Student: The target is the DUF6036 domain-containing protein from Rubritalea.

Target sequence: MQNARELFESDLKIALQAASKAYDRKRFVVVGSASILASHPDAPGYLRLSADIDMFPIRRLKTETFKPGDEKVGQYSQFEVEHDFYVERVGDWTMLSQPEGWLERCVKYAIGEIEGHCLHPLDLAYNKTEAGREKDILFVAGMINEGIITSADLEKFIHNGCPHPELLEGVLKNYALVKERLRTS

Starting minibinder sequence: MLDEDEKKELVAIFKIAADKEKAKGVDVEGEIYWASPNTVKSENKNYTMTLTDEGENLKLKIKKKEKN

Folding the sequences together gives this model.
């Protein structure tokens, strides 16, 4: 039975090395909660709990070419048995609604020729706020409560960066849920 | 340059994005066509939507058409 565990920067390194071999690629975008490991490796344990590290290669793979790699490092792989987490290869479409410039803002985590372009904390928080699942809202609130980002910066980022103005109200609605979960001081 | 499989995949992603926006009340339904070798577009009375493969990422744009 899979359970989330606390991931460390060393797990990000292991994941990128394994993904590079499995997918025959050198450059990746790391998204989801594990992206914080590059910018804030000392984040509190509850912000580092995950069963996986989400990523996609830069220059994407054709659909047919990714399945052998998924079997090597993905869920139920021998990699997962050995490391107690797995690599989740996600589609690059996960970034379609992200504020412009997100790739340039990424925190680059390099291991020789291998590059993990990990979401900037504001981009990670925006991505999760837009998604709006309860676990995403709690994660963003945790980021603010731990001082990784400020609520003021995230609010400004949402207003200035939302790429689809007709949907801004929905993102702000989810942000209000984040604010409900902040420490009241 | 996109090959035939990549073109099919880009159109599939475009349809996924269009369905997501329609569920949010932004109806971008219209005939899907290639505006350039790397850009898929749909346009109706109210909205224009494009999806561009920029090599390192995908870029989605939705623009509401002005009314007079």
């Amino acid at each position: 039975m899979q359970n989330a565990r606390e991931l460390f920067e060393s797990d990000l390194k292991i994941a990128l090395q394994a993904a590079s071999k499995a997918y025959d690629r050198k450059r990746f975008v790391v998204v989801g909660s594990a992206s914080i490991l590059a910018s804030h490796p000392d984040a509190p344990g509850y912000l580092r709990l995950s069963a996986d590290i989400d990523m996609f290669p830069i220059r994407r793979l054709k659909t047919e070419t990714f399945k052998p790699g998924d079997e090597k490092v993905g869920q139920y792989s021998q990699f997962e048995v050995e490391h107690d987490f797995y690599v989740e290869r996600v589609g690059d479409w996960t970034m379609l609604s992200q504020p412009e410039g997100w790739l340039e803002r990424c925190v680059k985590y390099a291991i020789g020729e291998i590059e993990g372009h990990c979401l900037h904390p504001l981009d990670l928080a925006y991505n999760k706020t837009e998604a709006g699942r309860e676990k995403d809202i709690l994660f963003v609130a945790g980021m603010i409560n731990e001082g990784i980002i400020t609520s003021a910066d995230l609010e400004k980022f949402i207003h200035n960066g939302c790429p689809h103005p007709e949907l801004l109200e929905g993102v702000l609605k989810n942000y209000a849920l984040v604010k409900e979960r902040l420490r009241t001081s | 340059m996109l090959d035939e499989d990549e073109k099919k995949e880009l159109v599939a992603i475009f349809k996924i994005a269009a369905d997501k926006e329609k569920a949010k009340g932004v109806d971008v339904e219209g005939e899907i066509y290639w505006a350039s070798p790397n850009t898929v577009k749909s346009e109706n009375k109210n909205y224009t939507m494009t999806l561009t493969d920029e090599g390192e990422n995908l870029k989605l744009k939705i623009k509401k058409k002005e009314k007079n």

Tutor: Every structure and outcome here is a computed prediction, and nothing is measured.

Student: The first trial is D5Y in the binder. Should it go into the affinity-maturation round?

Tutor: No; it is predicted to undermine binding. It replaces an acidic side chain in helix 1 with a bulky aromatic one. Neither version can be placed reliably on the target, so no contact explains the loss. The starting design remains the parent sequence.

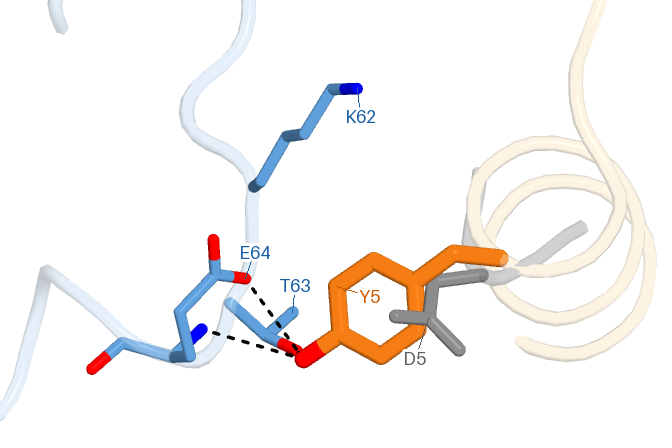
D5Y near target Lys62, Thr63 and Glu64, with the old side chain gray, the new one orange and the target's residues blue. Throughout, dashed lines are the polar contacts of just the one model drawn; the discussion ignores those that don't recur across predictions.

Student: Do K24H and K59T together leave binding intact?

Tutor: No, they impair predicted binding, and both are dropped. The binder gives up long, positive side chains in helix 1 and strand 4. Its position is uncertain before and after, and the effects of the two mutations cannot be separated.

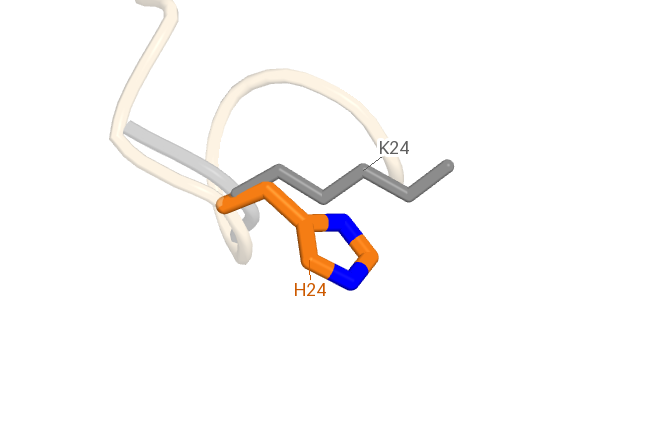
K24H, with the old binder laid onto the new pose and no target residue close enough to draw.

Student: Is G55R something I'd regret ordering, binding-wise?

Tutor: Not really; predicted binding is about the same. With Gly55 in this loop the binder has no dependable placement, while Arg55 just grazes target Ile58, Arg59 and Arg60. A positive side chain probably has little to gain beside two arginines. The parent sequence keeps glycine.

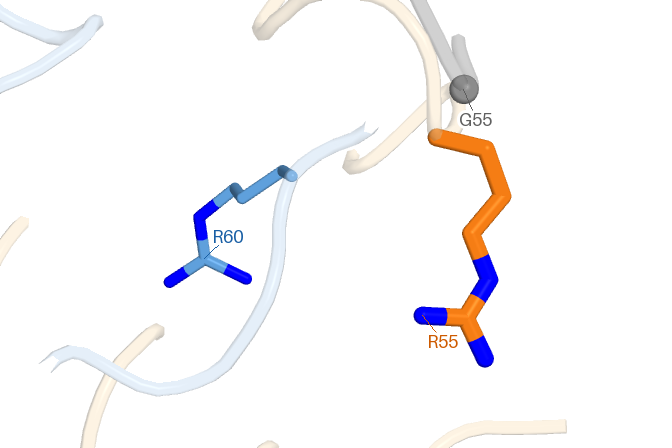
G55R, shown with target Arg60.

Student: Should I13L with Y47V go into the maturation round?

Tutor: No; the pair seems to weaken binding in the model. One mutation shifts the branching of a hydrophobic side chain in helix 1, and the other removes an aromatic ring from strand 3. There is no trustworthy interface to show which matters, and neither is kept.

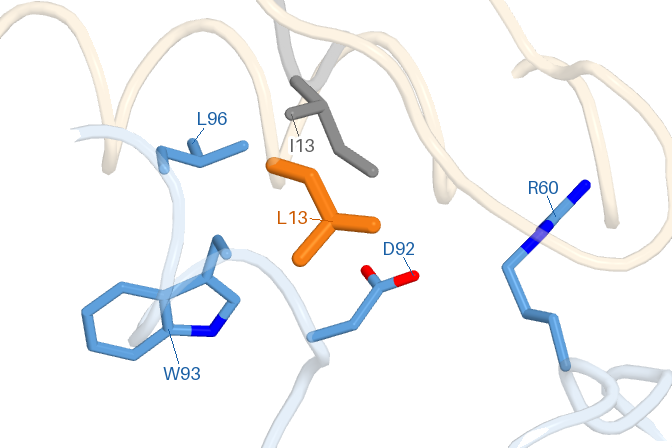
I13L, shown with target Arg60, Asp92, Trp93 and Leu96.

Student: Does E9W with L58D leave binding intact?

Tutor: No, binding is expected to suffer, so the parent sequence stands. Helix 1 trades a charge for a large ring, while strand 4 trades a hydrophobic side chain for a charge. The docking is unresolved in both designs, which leaves the cause open.

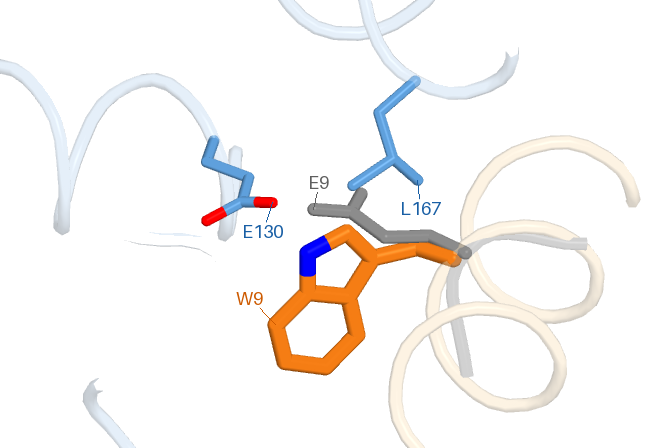
E9W with target Glu130 and Leu167, the old binder overlaid on the new pose.

Student: Would I regret ordering E9H with L51Y?

Tutor: Probably; computed binding gets worse, and the pair is discarded. Both mutations introduce rings with polar atoms, in helix 1 and strand 3 respectively, but there are no reliable contacts to account for the result.

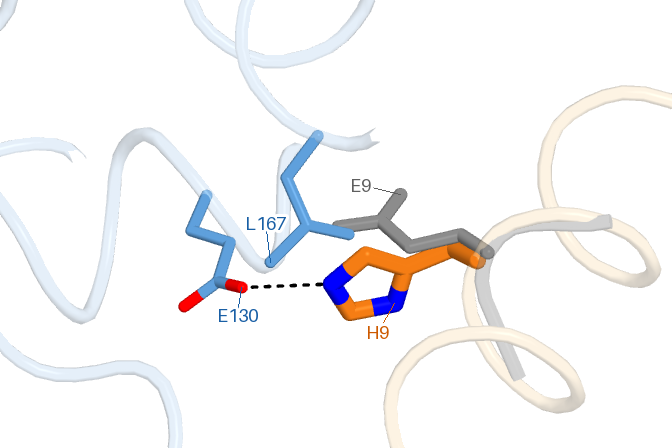
E9H with target Glu130 and Leu167, the old binder superimposed on the new pose.

Student: Should E9K and K24R go into the maturation round?

Tutor: They are optional; predicted binding seems unaffected. Within helix 1, the first reverses a charge and the second preserves one. The binder still finds no convincing position on the target, and the parent sequence stays as it is.

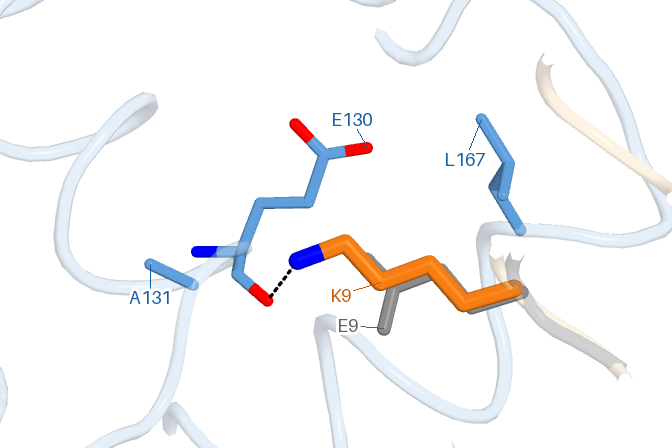
E9K with target Glu130, Ala131 and Leu167, the old binder laid onto the new pose.

Student: Does E9L alone leave binding intact?

Tutor: No, it impairs modelled binding and is dropped. This trial isolates binder position 9, where hydrophobic leucine does worse than glutamate. The uncertain docking offers no reason. Losing the negative charge may not be the whole story, since lysine is tolerated there alongside K24R.

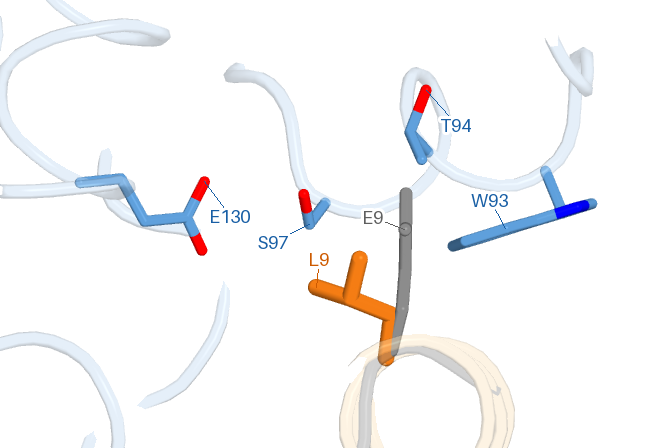
E9L with target Trp93, Thr94, Ser97 and Glu130, the old binder overlaid on the new pose.

Student: Is I13M an order I'd regret?

Tutor: Probably; binding is predicted to get worse, so binder Ile13 stays. Methionine is longer and more flexible than isoleucine. Since the pair containing I13L also loses, this helix 1 position may prefer isoleucine's shape, though neither trial supplies dependable contacts to support that inference.

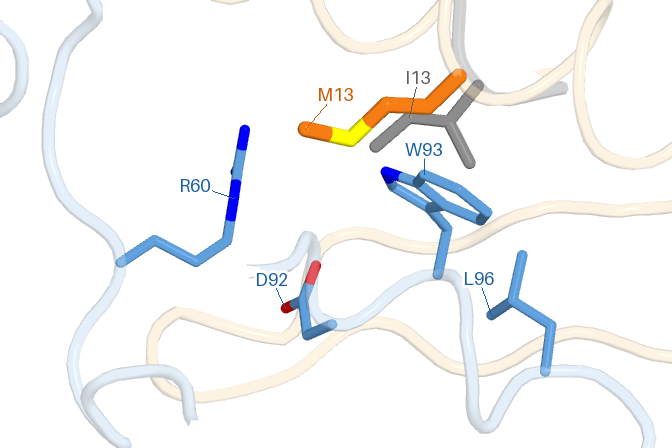
I13M, shown with target Arg60, Asp92, Trp93 and Leu96.

Student: Do K61T and I62L belong in the maturation round?

Tutor: As a pair, no; they appear to undermine computed binding. These neighbors in strand 4 lose a positive charge and shift a methyl branch. With no settled binding mode on either side, the loss is unexplained, and the parent sequence is unchanged.

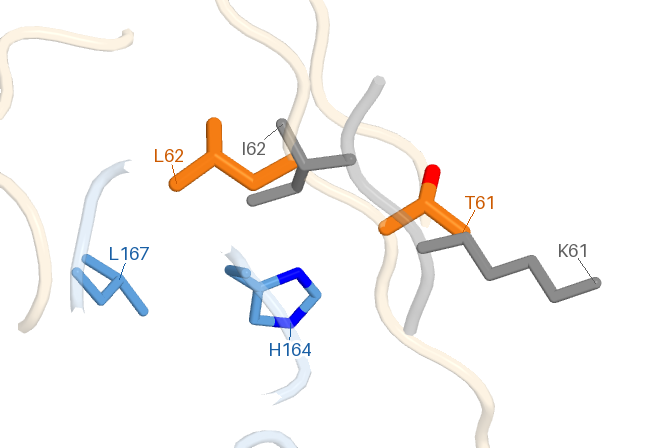
I62L and K61T, shown with target His164 and Leu167.

Student: Does binding stay intact with E9V and I62Y?

Tutor: No, it weakens in the prediction, and neither is carried forward. Valine is generally a poor helix former, and tyrosine adds bulk to strand 4. Either could matter, but the binder's placement is too doubtful to tell.

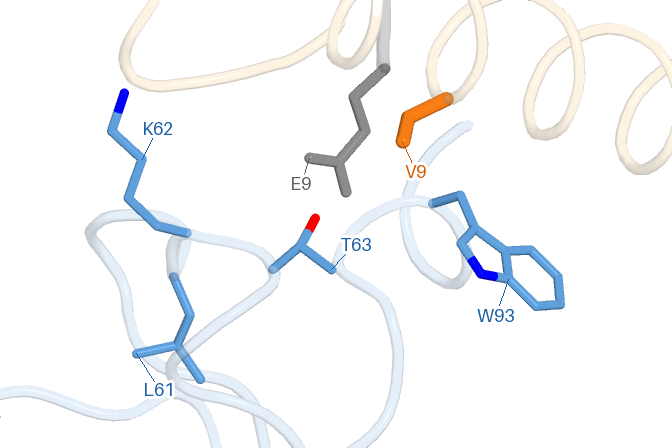
E9V, shown with target Leu61, Lys62, Thr63 and Trp93.

Student: Would I regret ordering L10N with D53E?

Tutor: Probably; expected binding falls, so the parent sequence holds. L10N makes a hydrophobic position in helix 1 polar, and D53E lengthens an acidic side chain in strand 3. Neither design docks clearly enough to reveal a cause.

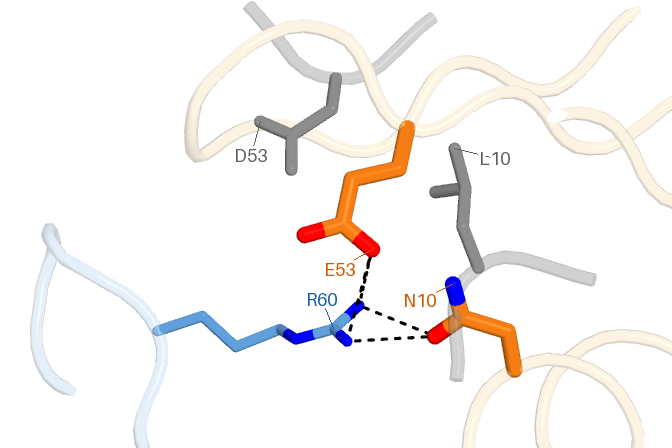
D53E and L10N, shown with target Arg60.

Student: Should E21F and K63E go into the maturation round?

Tutor: Yes; they are predicted to boost binding greatly, and both enter the parent sequence. The binder previously has no reliable placement, but now Phe21 in its helix 1 rests against target His164 and Leu167. Binder Glu63, in strand 4, makes no consistent contact with the target.

A phenyl ring can cover a histidine ring and a leucine without the cost of burying glutamate's charge, so it plausibly provides an anchor. Still, neither mutation is tried alone, and the charge reversal at binder position 63 could help indirectly.

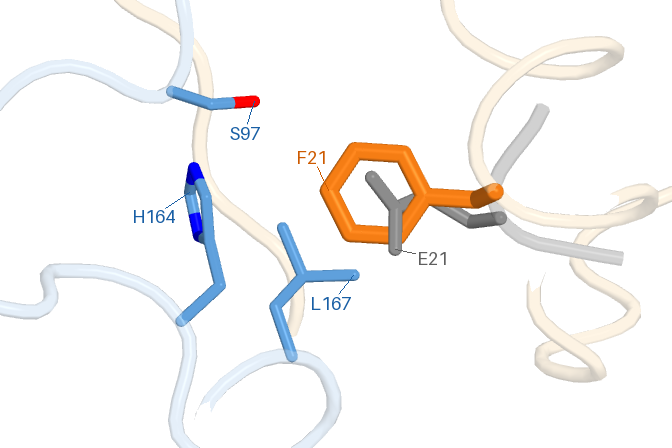
E21F, shown with target Ser97, His164 and Leu167.

Student: Do F14A and I62L leave binding intact?

Tutor: Yes, and they improve it in the model, so both are kept. In strand 4, binder Ile62 only brushes target His164 and Glu166, whereas Leu62 sits against Glu166. Meanwhile, binder Leu60 loses its packing with target His164. Binder position 14, in helix 1, has no persistent target contact as either phenylalanine or alanine.

Leucine may fit better along the glutamate's carbon chain, or the smaller alanine may let the binder's helix settle differently. I62L also appears in the losing pair with K61T, on a different parent sequence, so any benefit from it may depend on context.

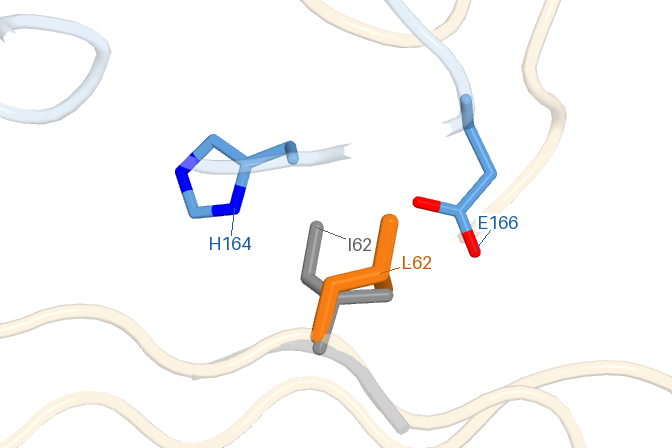
I62L, shown with target His164 and Glu166.

Student: Is N57I something I'd regret ordering?

Tutor: No, it improves predicted binding and joins the parent sequence. Binder Asn57, in a loop, makes only glancing contact with target Leu103, while Ile57 nestles against both Trp102 and Leu103. A branched hydrocarbon probably suits that hydrophobic patch better than a polar amide does.

Contacts also appear elsewhere. Binder Asp53 forms a salt bridge with target Arg59, binder Gly55 makes a backbone hydrogen bond to the same arginine, and binder Lys59 forms a salt bridge with target Glu100. This suggests that the single mutation helps seat the whole loop and its flanking strands.

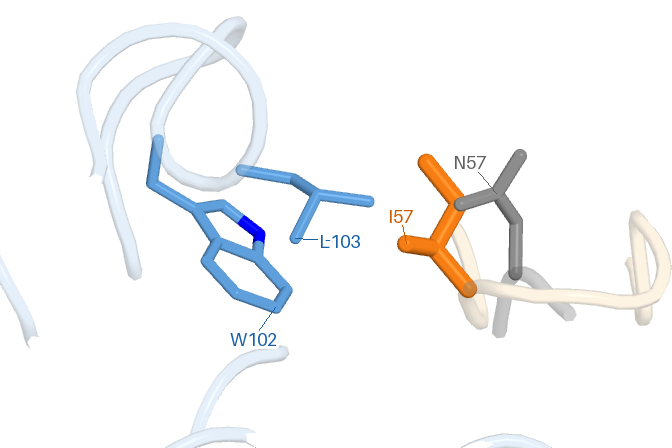
N57I, shown with target Trp102 and Leu103.

Student: Which design is best overall?

Tutor: The one carrying F14A, E21F, N57I, I62L and K63E. It is predicted to bind far better than the start, and its interface is modelled with confidence.

Final sequence: MLDEDEKKELVAIAKIAADKFKAKGVDVEGEIYWASPNTVKSENKNYTMTLTDEGEILKLKLEKKEKN

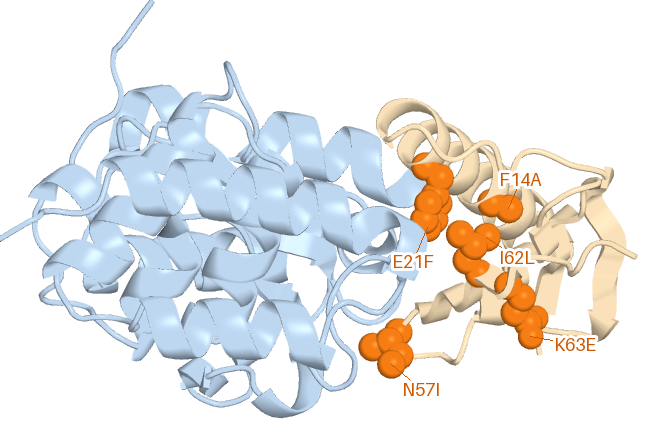
The whole final complex, with the target pale blue, the binder pale orange and the side chains that differ from the start as orange spheres.

Student: What does this target want from a binder?

Tutor: The predictions favor hydrophobic side chains on its nonpolar patches. That means an aromatic ring at binder position 21 against target His164 and Leu167, and a branched aliphatic residue at binder position 57 against target Trp102 and Leu103. Binder Ile13 and Ile16 cover target Trp93, while binder Leu51, Leu58 and Leu60 gather around target Leu96. Binder Val26, Tyr47 and Leu62 lie against target Glu166.

They also favor complementary charges. Salt bridges join binder Asp3 to target Lys62, binder Glu6 to target Arg59, binder Asp53 to target Arg59 and Arg60, and binder Glu56 to target Arg27. Among the positive residues, binder Lys59 pairs with target Glu100, and binder Lys24 hydrogen-bonds to the backbone of target Glu130. Most of these preferences are read from the final model and are not isolated by a trial.

Student: And what should I avoid?

Tutor: The predictions disfavor methionine in place of binder Ile13 and leucine in place of binder Glu9, both of which end up against target Arg60. Arginine at binder position 55 brings no computed gain beside the target's own arginines. Be cautious too about replacing binder Lys24, Tyr47, Leu51, Asp53, Leu58 or Lys59, although those losses come from paired mutations in designs with uncertain docking. The favored binder keeps acidic side chains facing the target's arginines and well-fitting hydrophobic ones on target Trp93, Leu96, Trp102, Leu103 and Leu167.